User: What surface does this minibinder cover on its target, the Bacteriophage lambda Replication protein O N-terminal domain-containing protein from Paenibacillus?

Target: MMESDKNLEFPNEVVDFLGKRIPKEMIDVFTVIWNYRKDGINWTELTKTVGDRYKVEKALLVLETIGFVSVESTINKREKKYIPDETRGLQLAKFIRSQKEQPASEEPGYQE

Starting binder: SAFAKLSSKAQARFMQRLFRKIGKALWLMRKLFPEEGKGEPSFDDFEKQFRADGKELNQSEKDTDEVIEEVRNQ

Predicted starting complex, target first:
């Protein structure tokens, strides 16, 4: 039963609610993880790229708890790699992109 | 959506797990990012918005209400 939930998307309302409330610091960490999604990123490179170990620690705890980020271990190297969740990480990435293209303004027609 | 295609029982189980996940996430964000948590959204705000968007819980709402109350008491 729990296994059947792993690839199920969150309802759009959940992604919208959480995405609007995720701290900027967590968005910064998620964005780095997203940018390295092809191969994943290990702890050392993640903290180096973000530049703040404590920001990474806090952000990962929450992102993994929600399910936007997953941890994979390489069999041969015993190394943890952080990747976006296949389904739910994509939902957050799309949300973040939509916020950049549509500012908080509720009336996009005013841009003239 | 994939959620709408689930049986009523599967929908209820998913929402129960999801509410627990949301509650834990909000609690952690409040503790770990306290400056970001001022004006912090409550779980009640999410449930109200979720219901207002026309999402009604099905016949397993009673079990979901138990999970909601558990989250509120964290």
């Amino acid at each position: 039963m729990m296994e059947s939930d792993k690839n199920l998307e969150f309802p759009n309302e959940v992604v919208d609610f959480l995405g609007k409330r995720i701290p900027k610091e967590m968005i910064d960490v998620f964005t780095v993880i997203w940018n390295y999604r092809k191969d994943g990123i290990n702890w050392t490179e993640l903290t180096k790229t973000v530049g703040d170990r404590y920001k990474v620690e806090k952000a990962l705890l929450v992102l993994e708890t929600i399910g936007f980020v997953s941890v994979e271990s390489t069999i041969n190297k015993r190394e943890k790699k952080y990747i976006p969740d296949e389904t739910r990480g994509l939902q957050l990435a799309k949300f973040i992109r939509s916020q950049k293209e549509q500012p908080a303004s509720e009336e996009p027609g005013y841009q003239e | 959506s994939a959620f709408a295609k689930l049986s009523s029982k599967a929908q209820a189980r998913f929402m129960q797990r999801l509410f627990r996940k949301i509650g834990k996430a909000l609690w952690l964000m409040r503790k770990l990012f306290p400056e970001e948590g001022k004006g912090e959204p409550s779980f009640d705000d999410f449930e109200k918005q979720f219901r207002a968007d026309g999402k009604e819980l099905n016949q397993s709402e009673k079990d979901t209400d138990e999970v909601i109350e558990e989250v509120r008491n964290q």

Reply: Its first helix covers a largely hydrophobic strip running from target Leu8 and Phe10, past Val14 and Phe17, to Met26, Leu61 and Ile66. All structures and binding effects here are computed from modelled interfaces, not measured.

User: Each step modifies the incumbent, the best design so far. What does Leu6→Ile/Phe46→Ser/Gln49→Ser do?

Reply: Binder Leu6 touches target Leu8 and binder Phe46 meets target Phe17, while Gln49 has no steady partner. The variant is expected to be a weaker binder. The pose shifts, Ile6 only grazes the target and neither serine engages it, suggesting a cost from lost hydrophobic contact.

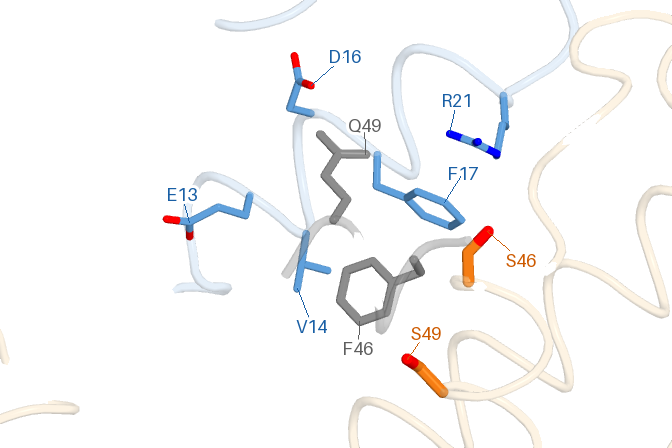
Phe46→Ser/Gln49→Ser near target Phe17 and Arg21, with old side chains gray, new ones orange and target residues blue. Here and below, any dashes link polar atoms that lie close in one sampled model; only those that persist from model to model count as bonds in the text.

User: And Ala2→Val/Leu32→Lys/Glu36→Arg?

Reply: Ala2 grazes target Leu8, Leu32 touches target Lys58 and Leu61, and Glu36 meets target Pro23. This is predicted to impair binding greatly. No reliable pose emerges, though repulsion between Lys32 and target Lys58 is plausible.

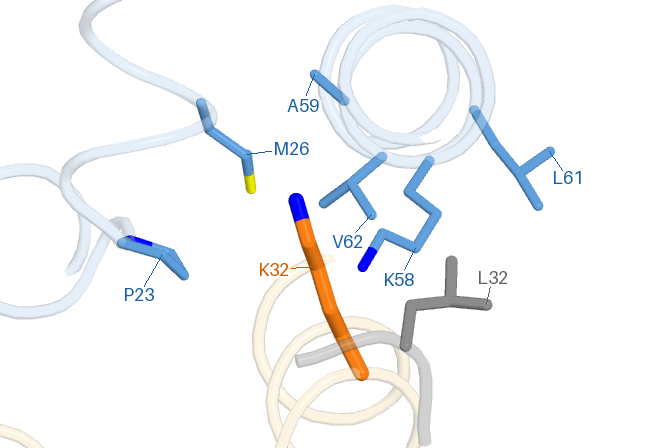
Leu32→Lys overlaid on the earlier pose, near target Lys58 and Leu61.

User: What about Ala2→Val/Lys24→Ala/Asp53→Pro?

Reply: Ala2 brushes target Leu8, Lys24 rests on target Thr65, and Asp53 has no stable contact. A weaker binder is expected. Its placement is uncertain, but proline may disturb the second helix.

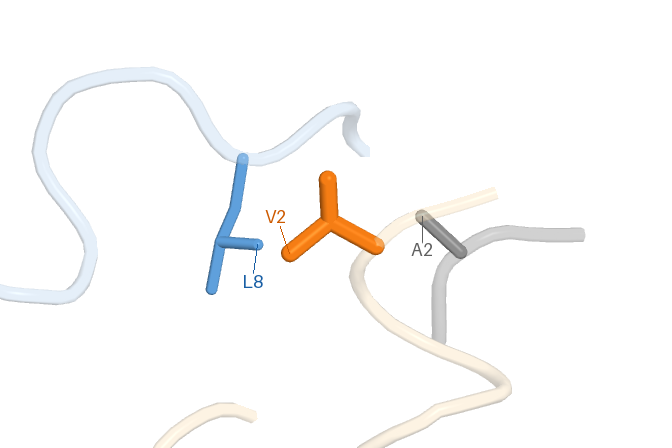
Ala2→Val beside target Leu8.

User: How does Leu28→Pro/Leu32→Phe/Phe46→Ile fare?

Reply: The leucines together cover target Lys58, Leu61 and Thr65, and Phe46 covers target Phe17. The substitutions are predicted to impair binding severely, leaving no dependable pose. Proline, lacking a backbone amide hydrogen, may break the main binding helix.

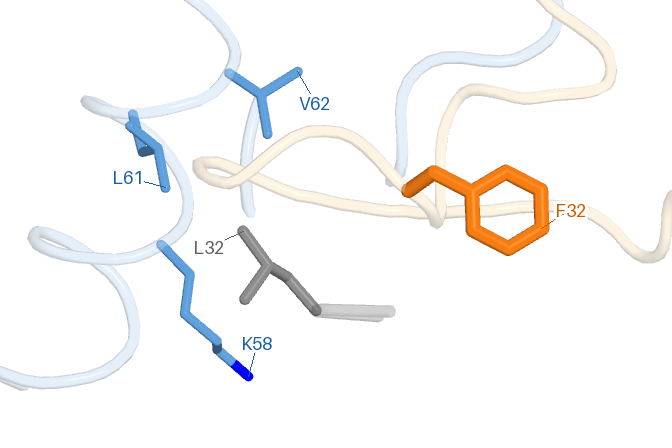
Leu32→Phe overlaid on the earlier pose, near target Lys58, Leu61 and Val62.

User: And Leu18→Ser/Leu32→Val/Phe46→Glu?

Reply: Leu18 sits against target Phe10, Pro11 and Val14, Leu32 against target Lys58 and Leu61, and Phe46 against target Phe17. This is expected to be a much weaker binder. The pose is unresolved; shrinking or polarizing these side chains probably sacrifices hydrophobic burial.

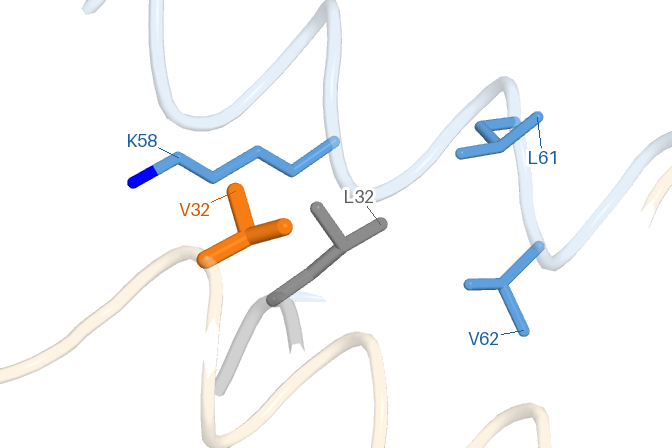
Leu32→Val beside target Lys58, Leu61 and Val62.

User: What follows from Ile22→Tyr/Lys24→Tyr/Phe46→Met?

Reply: Ile22 contacts target Val14 and Leu18, Lys24 target Thr65, and Phe46 target Phe17. Predicted binding is about unchanged, so the starting design stays. None of the new residues engages steadily, but the binder shifts, bringing Phe3 onto target Pro11 and Met15 onto target Val14, perhaps in compensation.

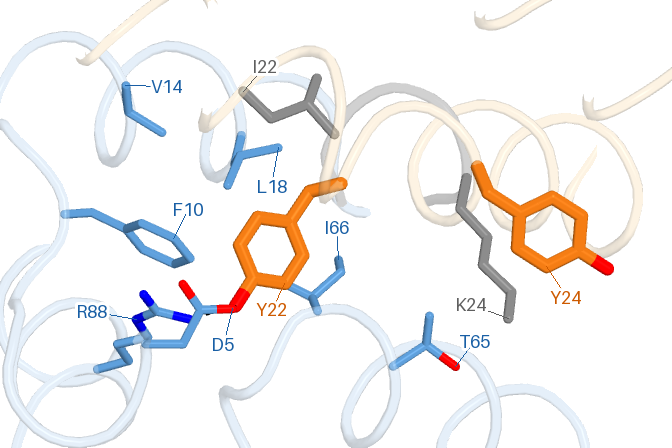
Ile22→Tyr/Lys24→Tyr near target Val14, Leu18 and Thr65.

User: What about Phe14→Tyr/Ser42→Ile/Asp53→Leu?

Reply: Phe14 lies against target Asp5 and Leu8, Ser42 skims target Phe17, and Asp53 lacks a steady partner. The variant is expected to be a much stronger binder and becomes the incumbent. Tyr14 keeps those contacts and adds hydrogen bonds to target Arg88 and the backbone of target Glu9. Leu53 reaches target Phe17, while Ile42 makes no lasting contact. Both the hydroxyl and the added burial could contribute.

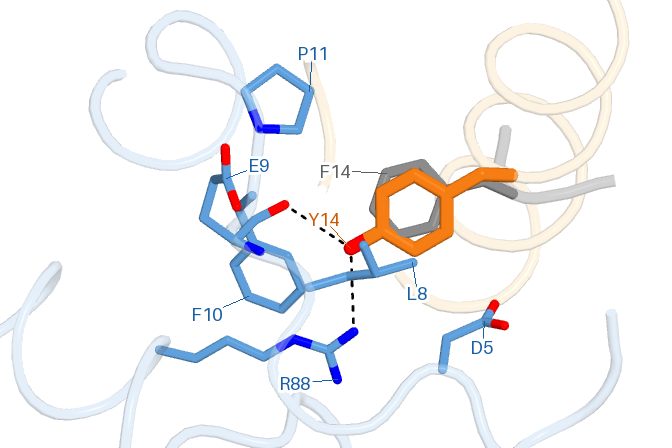
Phe14→Tyr among target Asp5, Leu8, Glu9 and Arg88.

User: And Ala25→Gly/Met29→Glu/Leu57→Ala?

Reply: Ala25 touches target Ile66, Met29 nestles among target Arg21, Ile22, Pro23, Met26 and Val62, and Leu57 meets target Val14. This step is predicted to impair binding sharply. No trustworthy pose results; burying a charge is probably costly, and glycine may loosen the helix.

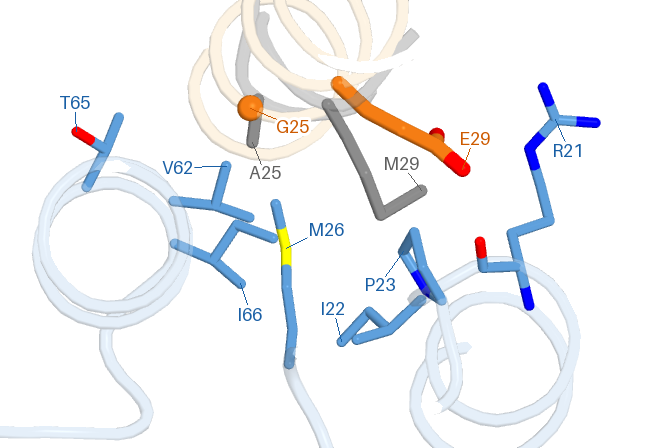
Ala25→Gly/Met29→Glu near target Ile22, Met26, Val62 and Ile66.

User: What does Tyr14→Phe/Leu53→Asp/Glu66→Lys do?

Reply: Tyr14 hydrogen-bonds to target Glu9 and Arg88, Leu53 touches target Phe17, and Glu66 has no steady partner. A far weaker binder is expected. Phe14 touches target Leu8 and Phe10 without those bonds, and Asp53 sits near the like charge of target Glu13. Either could hurt.

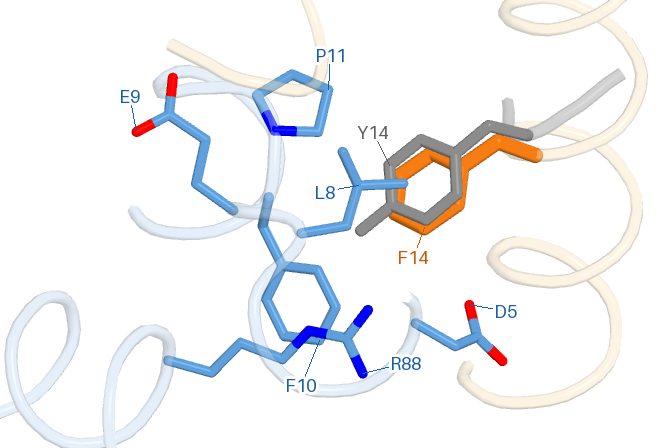
Tyr14→Phe near target Leu8, Glu9, Phe10 and Arg88.

User: How about Phe3→Tyr/Lys24→Arg/Leu53→Asp?

Reply: Phe3 makes a backbone hydrogen bond with target Glu9, Lys24 is now unengaged, and Leu53 meets target Phe17. The combination is predicted to impair binding. Tyr3 keeps the bond and adds target Pro11, while Arg24 stays free. Asp53 again approaches target Glu13, and that repulsion may outweigh any gain.

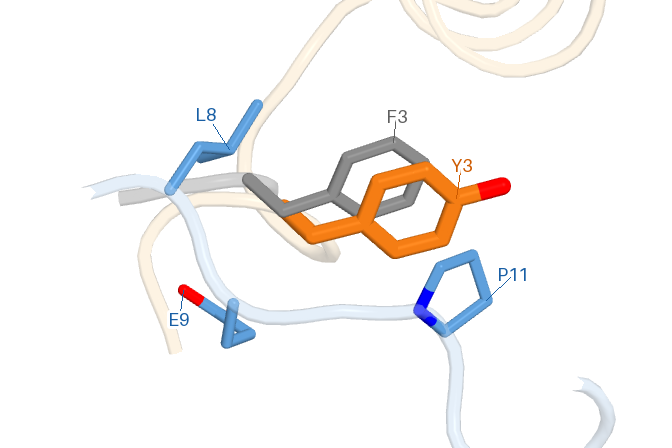
Phe3→Tyr beside target Leu8, Glu9 and Pro11.

User: And Tyr14→Phe/Leu26→His/Leu57→Met?

Reply: Tyr14 bonds to target Glu9 and Arg88, Leu26 touches target Phe17, and Leu57 target Val14. This is expected to be a weaker binder. His26 and Met57 retain those partners, with His26 also reaching target Arg21, so the missing tyrosine hydrogen bonds are the likeliest cause.

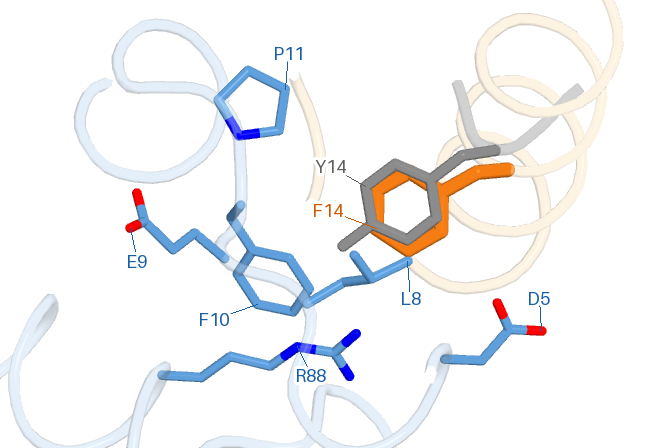
Tyr14→Phe near target Asp5, Leu8, Glu9 and Arg88.

User: What happens with Ser1→Asn/Ala25→His/Arg30→Asp?

Reply: Ser1 hydrogen-bonds to target Glu9, Ala25 faces target Ile66, and Arg30 lies near the similarly charged target Arg21. These substitutions are predicted to impair binding greatly. Without a reliable pose the cause is unclear, though histidine may not fit alanine's space.

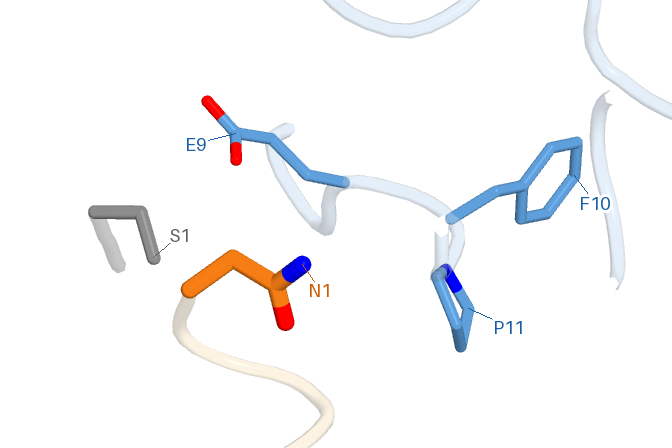
Ser1→Asn beside target Glu9, Phe10 and Pro11.

User: And Phe3→Tyr/Leu32→Phe/Ala52→Ile?

Reply: Phe3 engages target Glu9, Leu32 touches target Lys58 and makes a backbone hydrogen bond with it, and Ala52 has no stable partner. This is predicted to improve binding, giving a new incumbent. Tyr3 adds target Pro11, Phe32 loses its hydrogen bond but spans target Lys58, Leu61 and Val62, and Ile52 brushes target Phe17. Broader nonpolar coverage may explain it. Both aromatic substitutions also occur in variants predicted to be weaker, so their companions matter.

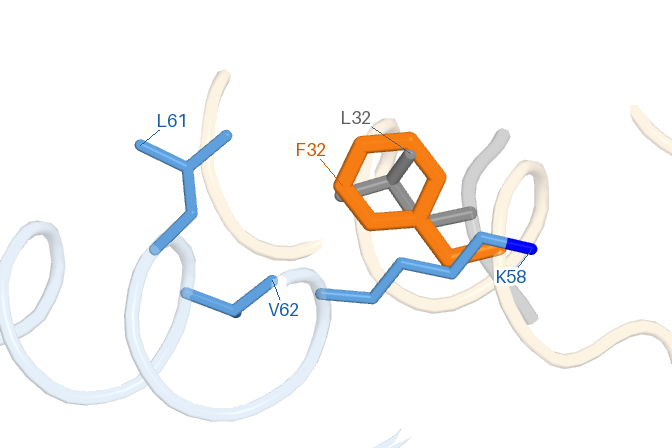
Leu32→Phe beside target Lys58, Leu61 and Val62.

User: What about Asp44→Glu/Glu47→Ala/Leu53→Asp?

Reply: Of these, only Leu53 has a steady partner, target Phe17. A much weaker binder is expected. None of the replacements holds the target, and the pose moves, detaching Ser1 and Tyr3 from target Glu9. The local contacts hardly explain that movement.

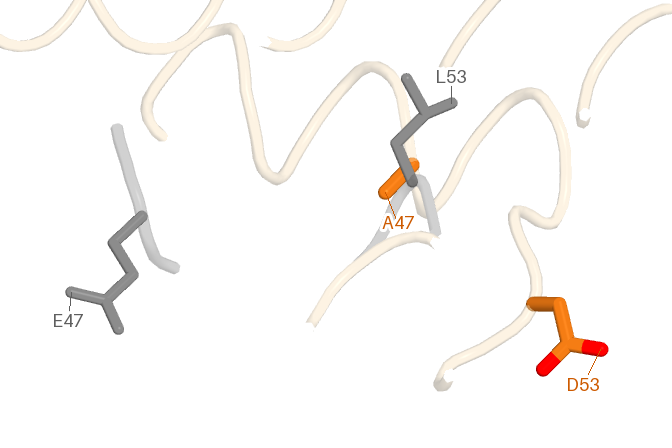
Glu47→Ala/Leu53→Asp with the old binder overlaid on the new pose and no target residue close enough to draw.

User: How does Phe32→His/Leu53→Asp/Asp65→Glu do?

Reply: Phe32 covers target Lys58, Leu61 and Val62, Leu53 meets target Phe17, and Asp65 is unengaged. The step is predicted to impair binding heavily. The arrangement is uncertain, but polar histidine may suit that greasy patch poorly.

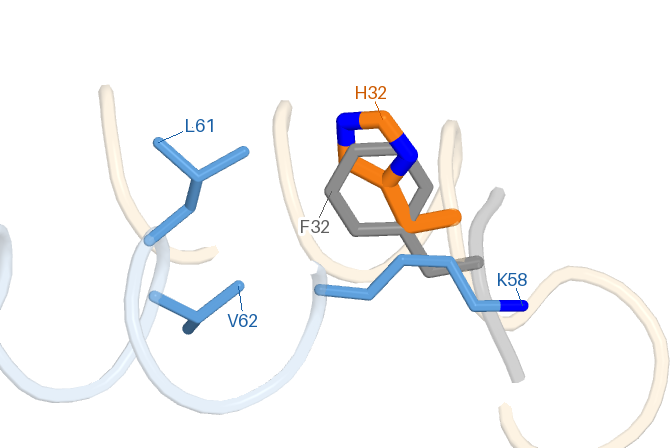
Phe32→His near target Lys58, Leu61 and Val62.

User: And Ile42→Thr/Leu53→Asp/Asp63→Glu?

Reply: Leu53 rests on target Phe17, while the other two lack steady contacts. This is expected to be a stronger binder and becomes the incumbent. Asp53 still touches target Phe17, and Thr42 and Glu63 remain free. Elsewhere, Met15 gains target Val14, Ile22 gains target Phe17, and Arg30 no longer crowds target Arg21, though some other contacts disappear. The substituted sites offer no clear explanation, but leucine at 53 is evidently dispensable here.

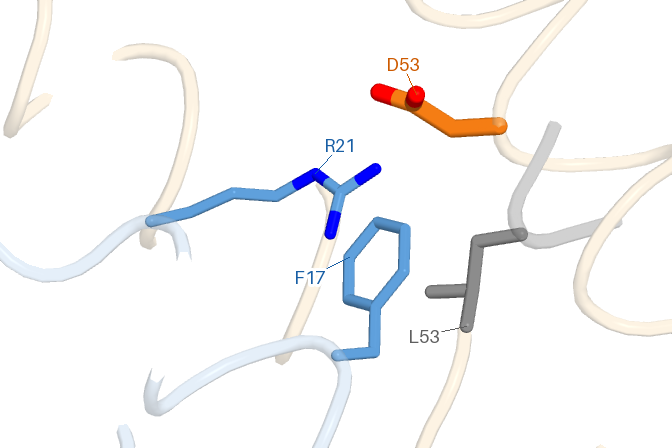
Leu53→Asp beside target Phe17 and Arg21.

User: What does Ala12→Glu/Tyr14→Phe/Phe32→Leu do?

Reply: Ala12 has no steady partner, Tyr14 bonds to target Arg88 and the backbone of target Leu8 and Glu9, and Phe32 covers target Lys58, Leu61 and Val62. A far weaker binder is expected, with no dependable pose. Losing both the hydroxyl at 14 and the ring at 32 plausibly loosens two separate anchors.

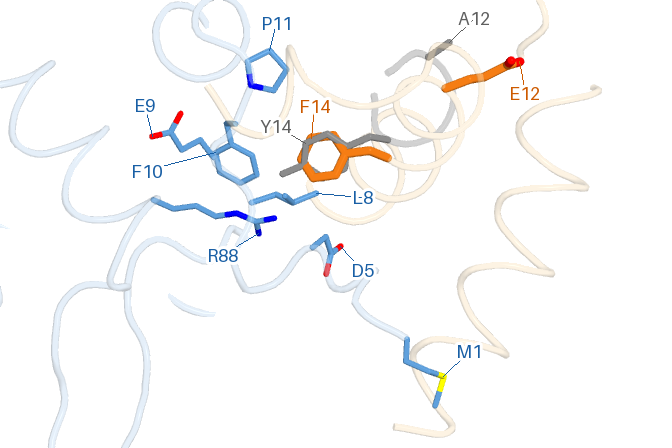
Ala12→Glu/Tyr14→Phe near target Leu8, Glu9 and Arg88.

User: Which design is best overall?

Reply: The incumbent from step sixteen is expected to be a much stronger binder than the start. It carries Phe3→Tyr/Phe14→Tyr/Leu32→Phe/Ser42→Thr/Ala52→Ile/Asp63→Glu, and its interface is confidently modelled.

Final binder: SAYAKLSSKAQARYMQRLFRKIGKALWLMRKFFPEEGKGEPTFDDFEKQFRIDGKELNQSEKETDEVIEEVRNQ

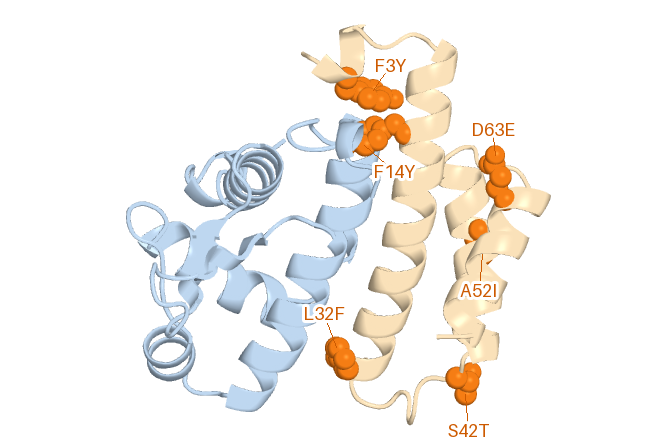
The final complex, with the target pale blue, the binder pale orange and side chains differing from the start as orange spheres.

User: What does this target want from a binder?

Reply: The predictions favor an unbroken helix with a hydrophobic face: Leu18 against target Phe10 and Pro11, Ile22 and Leu26 against target Phe17, a small Ala25 against target Ile66, and Met29 with the nearby loop's Phe33 around target Pro23 and Met26. They favor tyrosine at binder position 14, hydrogen-bonding to the target's backbone and Arg88, and phenylalanine at 32, over target Leu61 and Val62. At the edges, binder Ser1 and Tyr3 hold target Glu9, while binder Arg17 and Glu56 form salt bridges with target Asp5 and Arg21, respectively. Position 53 accepts leucine or aspartate, depending on context.

Because substitutions always come in groups, individual preferences remain inferences. With that limit, the predictions disfavor helix prolines, losing the hydroxyl at 14, glycine or bulk at 25, and polar or charged side chains at binder positions 18, 29 and 32.